# Edits to a minibinder against the bacterial plasmid maintenance system killer protein

Target, plasmid maintenance system killer: MIVSFRHKGLAKLFASGSSPKVAPALHNRCLRILDALDAASAPGGMNFPGFDFHALNGFNPTRYTVHVNGPWCITFEFEGENAARVDLEQYH

Starting minibinder: EEKVISSKFKATFKDEDGNLHELTIVSRFDPKKNANTAVAVLREKNDPSKFLQVWLEKDPKTGKVSVEEEIKGGLSPSAILLFFFLLYLYLFR

Predicted starting complex, target first:
């Protein structure tokens, strides 16, 4: 389950279904990713077609990424069975 | 108090061929929209590339359900049947 967020707008989106800090076009896709993340008990539980799930290099603890839309990704870590420090980021 | 209510259900079951499957359902009620949504994920334990994912939104006024599914691999028909049976029981409990 998700236990913490880095991105406060994403946390609000997850808790309330809307967020002024997240573009409306991203809301449904982000919510689907977040609900799938809350359903996961391990990082590999996010490995769905279209998510482009993979680990990011150079992080300790390991951070993972899932593609939202365009340049946007949701990133996170796992602490046991819990997803932590969930963030919404642009890639370069 | 505006509270999005979510719940999680987990189950493990064997299909007719004895293959173990894991089912997880995360459901969400959004009081602002007065709507229920759910994601349900079924994975074969020994081959997680075999999965079924279902996204649901139920309109509580009309009962209309929007469904989006994604399946990969050759999940057995008995696993799929039991998945939808358990999903139905969970959503209408």
């Amino acid at each position: 389950m998700i236990v913490s967020f880095r991105h406060k707008g994403l946390a609000k989106l997850f808790a309330s279904g809307s967020s002024p800090k997240v573009a409306p076009a991203l809301h449904n896709r982000c919510l689907r990713i977040l609900d799938a993340l809350d359903a996961a008990s391990a990082p590999g539980g996010m490995n769905f077609p279209g998510f482009d799930f993979h680990a990011l290099n150079g992080f300790n603890p390991t951070r993972y990424t899932v593609h939202v839309n365009g340049p946007w990704c949701i990133t996170f870590e796992f602490e046991g069975e819990n997803a932590a420090r969930v963030d919404l980021e642009q890639y370069h | 108090e505006e509270k999005v209510i979510s719940s999680k259900f987990k189950a493990t079951f064997k299909d007719e061929d004895g293959n173990l499957h894991e089912l997880t359902i995360v459901s969400r009620f959004d009081p602002k929209k007065n709507a229920n949504t759910a994601v349900a994920v079924l994975r074969e334990k020994n081959d997680p590339s075999k999965f079924l994912q279902v996204w649901l939104e139920k309109d509580p006024k009309t009962g209309k359900v929007s469904v989006e599914e994604e399946i990969k691999g050759g999940l057995s028909p008995s696993a799929i049947l039991l998945f939808f049976f358990l999903l139905y029981l969970y959503l209408f409990r």

All structures and outcomes described here were computed predictions, and none was tested experimentally.

(1) The predicted effect of K8→T/F51→Y/E68→D was negative relative to the starting design, which remained the baseline. Binder K8 had hydrogen-bonded to the backbone of target D38, binder F51 had rested against target F48 and P49, and binder E68 had formed a salt bridge with target R32. The mutant could not be placed reliably on the target, so the fate of these contacts was unknown.

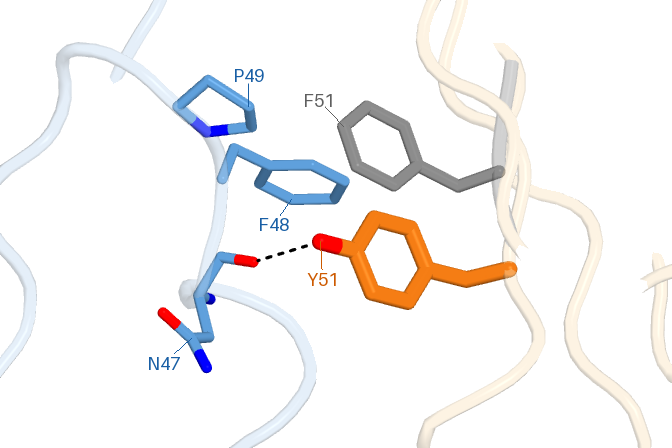
Binder edit F51→Y, with the old side chain in gray, the new one in orange and target N47, F48 and P49 in blue. Throughout, dashed lines are the polar contacts of just the one model drawn; only those that persist from model to model count as bonds in the text.

(2) V26→L/V39→F/W55→E had a negative predicted effect. The two binder valines had lain against the target helix carrying D35, D38 and A39, and binder W55 against target R32. No dependable complex emerged. Larger side chains may have crowded the helix, while glutamate, despite complementing arginine's charge, lacked tryptophan's broad packing surface.

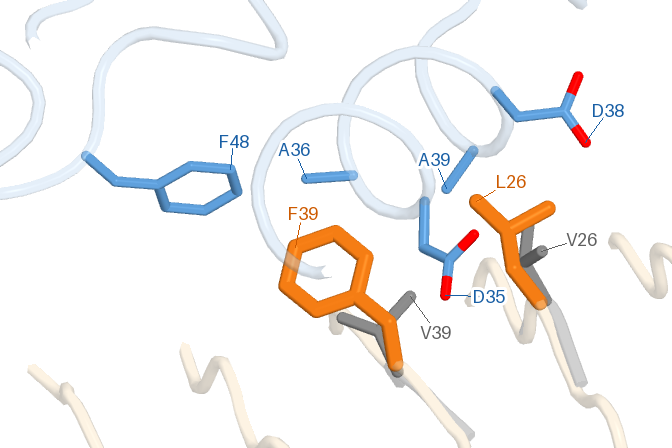
V26→L/V39→F superimposed on the baseline pose, near target D35, D38, A39 and F48.

(3) For S6→R/V39→A/L52→M, the predicted effect was strongly positive, and this mutant became the baseline. Where serine had made no lasting contact, binder R6 reached target F14 and formed salt bridges with target D35 and D38, suggesting that a long cationic side chain suited this acidic patch. Binder A39 still touched target D35, and position 52 stayed outside the interface. The binder also shifted, pairing its R43 with target E81, although no edit's contribution was isolated.

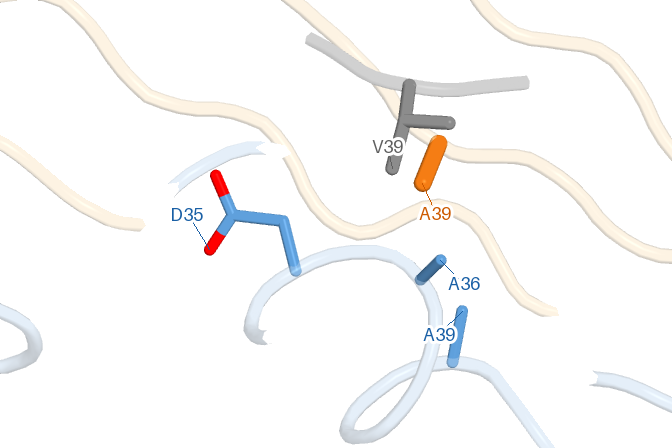
Binder edit V39→A beside target D35, A36 and A39.

(4) R6→S/D30→H/R43→L gave a strongly negative predicted effect. The edits removed the arginines that had paired with target D35, D38 and E81, whereas binder D30 had only grazed target G17. Lost charge pairing plausibly explained why the mutant had no well-defined position on the target.

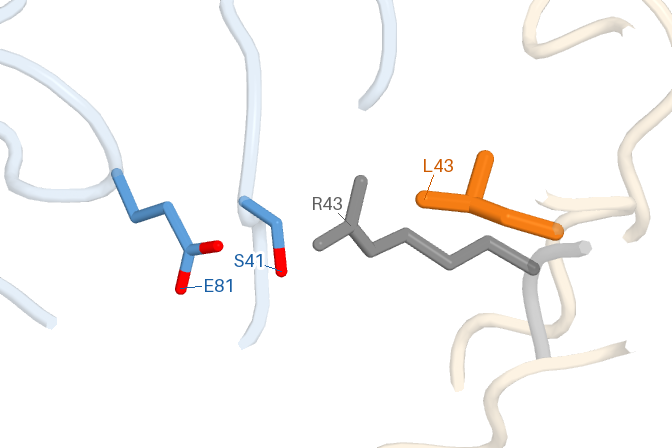
R43→L with target S41 and E81.

(5) With E22→K/R28→A/V41→L, the predicted effect was strongly negative, and the binding mode became uncertain. Lysine might have relieved repulsion between binder E22 and target E81. However, alanine could replace neither the salt bridge from binder R28 to target D35 nor its hydrogen bond to the target F14 backbone. Leucine also added bulk where binder V41 had met target A39.

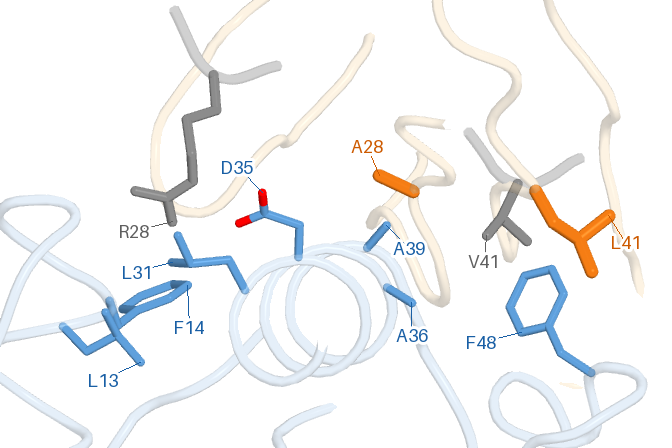
R28→A/V41→L overlaid on the baseline pose, with target F14, D35, A39 and F48.

(6) R6→V/E70→L was strongly negative in its predicted effect. Binder R6 had engaged target F14, D35 and D38, and binder E70 had leaned on target P49. The new contacts could not be assigned, but a short, neutral valine had no means of keeping the salt bridges.

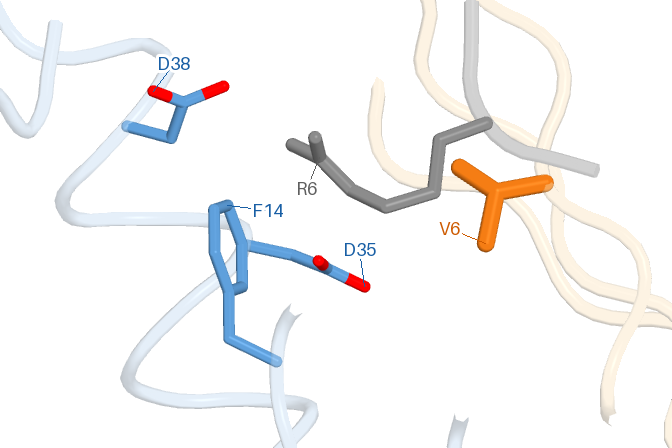
R6→V near target F14, D35 and D38.

(7) V4→L/R28→Y/R43→N produced a large negative predicted effect. In the baseline, binder V4 touched target S16, while binder R28 and R43 paired with target D35 and E81, respectively. The mutant yielded no trustworthy arrangement, possibly because its neutral replacements gave up both ion pairs.

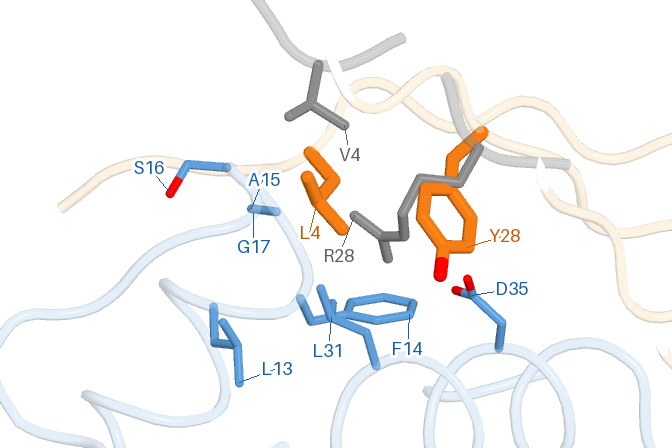
V4→L/R28→Y laid onto the baseline pose, beside target F14, S16, L31 and D35.

(8) The predicted effect of T37→K/R43→K/E68→W was strongly negative. Binder K43 kept a hydrogen bond to target S41 but lost the salt bridge to target E81, suggesting that charge alone did not reproduce arginine's reach. Binder W68 merely brushed target R32, whose salt bridge passed to binder E69. Position 37 remained marginal, and new packing of binder I71 on target F48 and P49 evidently did not compensate.

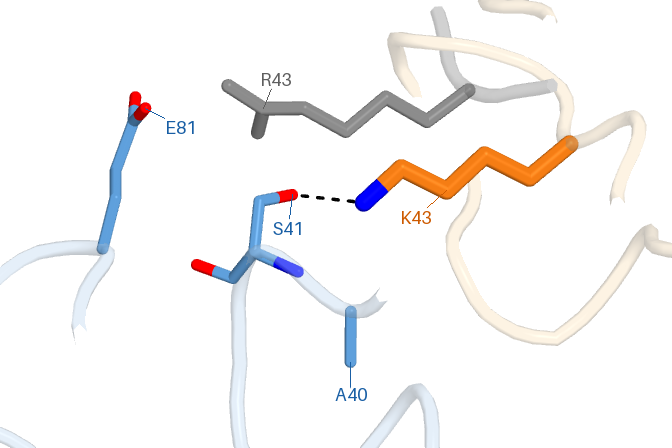
R43→K alongside target A40, S41 and E81.

(9) For V4→M/A39→E/E68→W, the predicted effect was negative. In a shifted pose, binder M4 gained a backbone hydrogen bond with target A15 and reached target G17 and L31. Binder W68, however, lost the pairing with target R32, and binder E39 gave up alanine's contact with target D35, perhaps because the two carboxylates repelled each other.

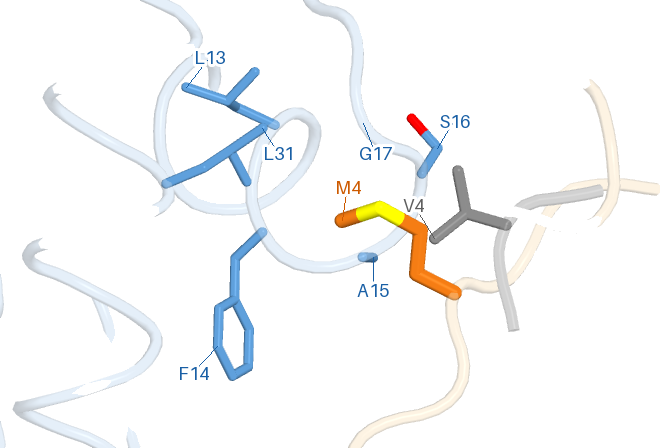
V4→M among target A15, S16, G17 and L31.

(10) K10→R/Q53→A/E69→D had a positive predicted effect, and all three edits were carried forward. Two previously unengaged positions joined the interface as the binder moved: R10 bonded to the target A39 backbone and paired with target E81, and D69 paired with target R32. The smaller binder A53 retained contact with target F48. These gains may have outweighed the loss of salt bridges from binder R6 and K8 to target D38.

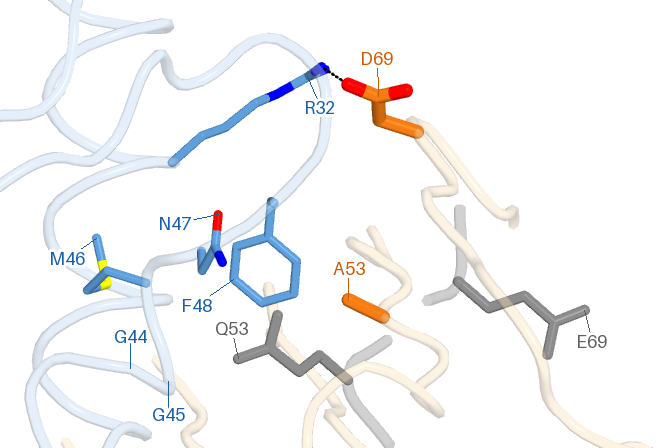
Q53→A/E69→D with target R32, G45 and F48.

(11) E2→N/V41→Y yielded a negative predicted effect. Binder position 2 lost a faint contact with target S16. Valine had packed against target F48, whereas binder Y41 lay along target D35, A36 and A39 and bonded to the target R32 backbone. The ring may have displaced the binder, whose V4, R6 and K8 all lost hydrogen bonds to the target backbone.

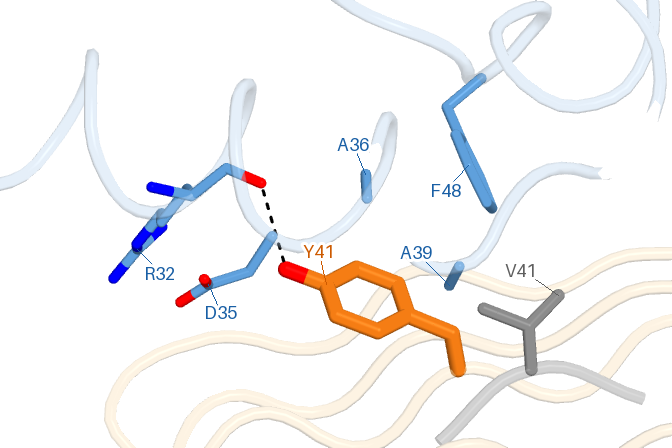
V41→Y amid target R32, D35, A36, A39 and F48.

(12) With V26→N/A53→W, the predicted effect was strongly negative. Binder N26 exchanged valine's packing on target D35, D38 and A39 for hydrogen bonds, and binder W53 spanned target R32 and F48. Meanwhile, binder R6 lost its bonds to target F14 and D35. Either burying a polar amide or accommodating a bulky ring could have been costly.

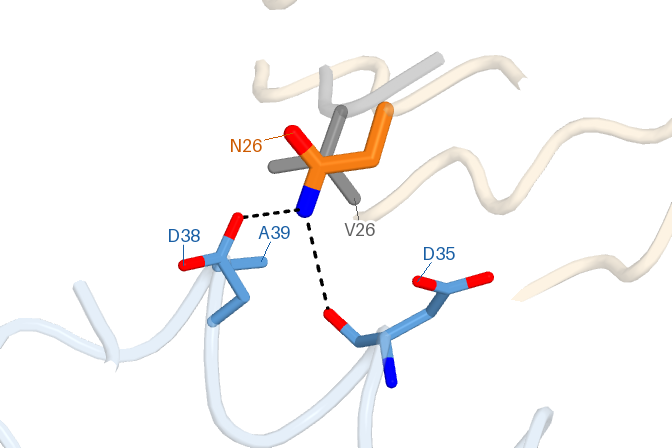
V26→N facing target D35, D38 and A39.

(13) The predicted effect of K8→H/R43→Q was roughly neutral, and the baseline was kept. Binder K8 had bonded to the target D38 backbone; histidine also bonded to that residue and packed against it and target M1. Binder Q43 lost arginine's hydrogen bond to the target G45 backbone. Both edits may have been tolerated, or their effects may have cancelled.

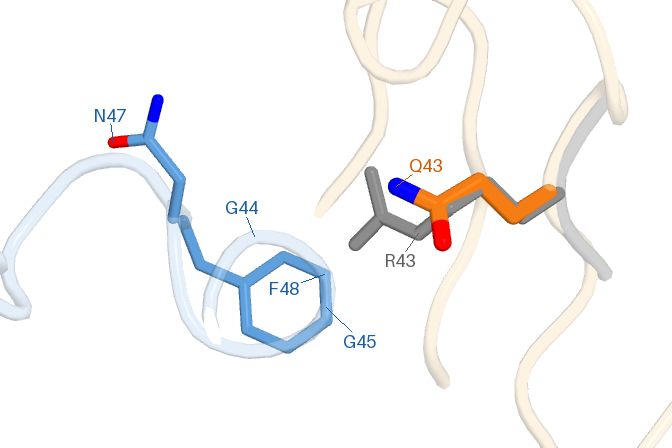
R43→Q near target G44, G45, N47 and F48.

(14) E2→D/K33→R had a negative predicted effect. Both binder loop edits conserved charge: position 2 still skimmed target S16, and position 33 lost a glancing contact with target G17. Binder R6 traded its bond to the target F14 backbone for a salt bridge with target D38. These small changes did not clearly explain the result.

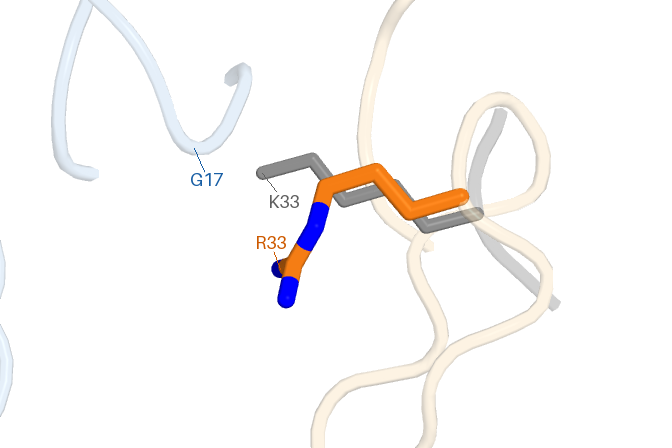
K33→R with target G17.

(15) For R6→W/V26→N, the predicted effect was strongly negative. Tryptophan made no persistent contact where arginine had held target F14 and D35. Binder N26 again replaced packing with a hydrogen bond to target D38, and binder V4 and R10 lost their bonds to the target backbone. As in mutant 12, a polar residue appeared to suit position 26 poorly, though it was never tested alone.

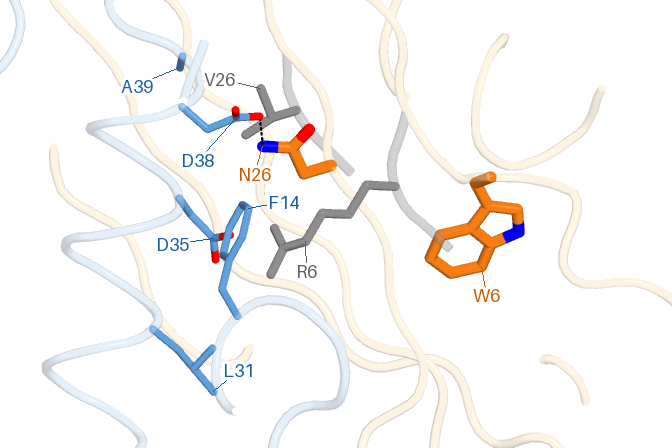
R6→W/V26→N beside target F14, D35, D38 and A39.

(16) D30→N/A38→F gave a positive predicted effect and became the baseline. Binder N30 touched target S16 and G17 as lightly as aspartate had, and binder position 38 made no stable target contact before or after. The contacts therefore did not account for the gain; removing a negative charge or improving the binder's own packing remained conjectures.

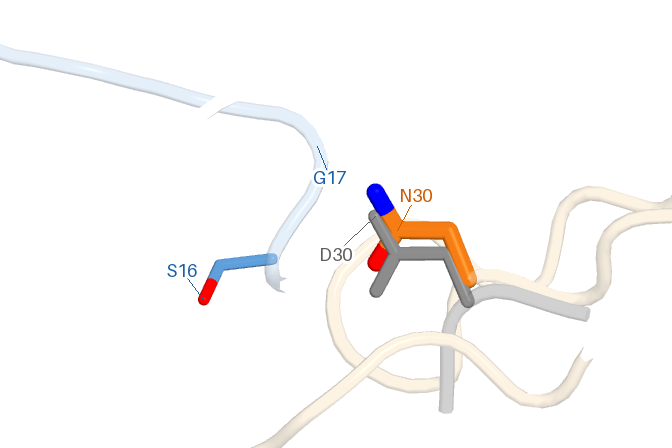
D30→N next to target S16 and G17.

(17) R6→F/R43→Q/E68→G produced a large negative predicted effect, with no reliable placement of the binder. Phenylalanine could not supply arginine's bonds to target F14 and D35. Binder R43 had bonded to target G45, but glutamine had appeared there in the neutral mutant 13, which pointed toward the other edits. Binder E68 had scarcely touched target R32, although glycine might have destabilized its strand.

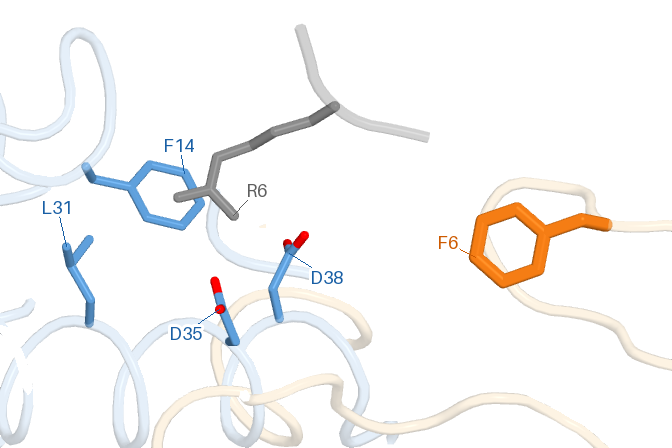
R6→F superimposed on the baseline pose, with target F14, L31, D35 and D38.

(18) The predicted effect of R6→H/R10→K/H21→Y was negative. Binder H6 contacted target M1 and D38 in place of F14 and D35. Binder K10 exchanged a bond to the target A39 backbone for interactions with target S41 and E81, while position 21 stayed off the interface. Binder V26 also lost contact with target D35, so a looser hold on that residue may have contributed.

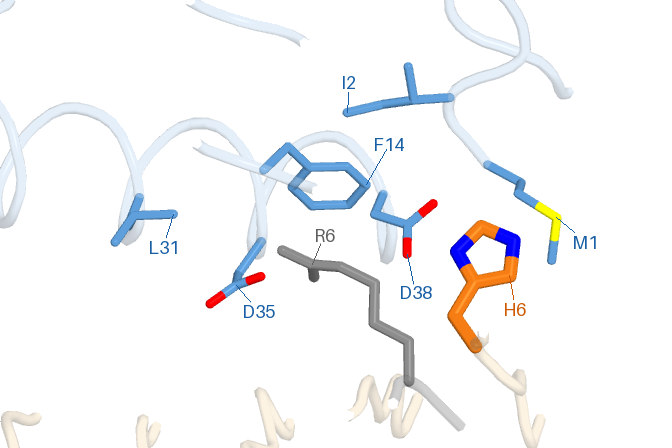
R6→H among target M1, F14, D35 and D38.

Mutant 16 was the best design overall, with a strongly positive predicted effect relative to the start. It carried S6→R/K10→R/D30→N/A38→F/V39→A/L52→M/Q53→A/E69→D.

Final sequence: EEKVIRSKFRATFKDEDGNLHELTIVSRFNPKKNANTFAAVLREKNDPSKFMAVWLEKDPKTGKVSVEDEIKGGLSPSAILLFFFLLYLYLFR

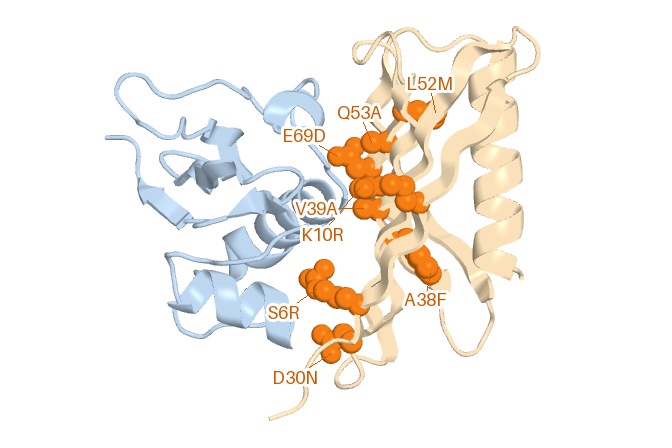
The final complex, with the target in pale blue, the binder in pale orange and side chains differing from the start as orange spheres.

Overall, the predictions favored a binder sheet that presented long, basic side chains to the target's acidic helix. Binder R6 and R28 both paired with target D35, and every mutant replacing either fared worse, although other edits always accompanied the replacement. Binder V4, R6, K8 and R10 hydrogen-bonded to the target backbone at A15, F14, D38 and A39, respectively. Binder R43 did so at target G45, but glutamine there was tolerated alongside histidine at position 8.

At the center, the predictions favored compact nonpolar side chains: binder V26 and A39 against the helix, and binder V41 and A53 against target F48. Larger hydrophobic residues, binder F51 and I71, covered target F48 and P49, while target R32 was met by an aromatic ring and an acid, binder W55 and D69. With the caveat that edits were never tested singly, the predictions argued against removing the arginines at binder positions 6 and 28, adding bulk at positions 26, 39, 41 or 53, or placing asparagine at 26 or glutamate at 39, even where the new side chain gained contacts of its own.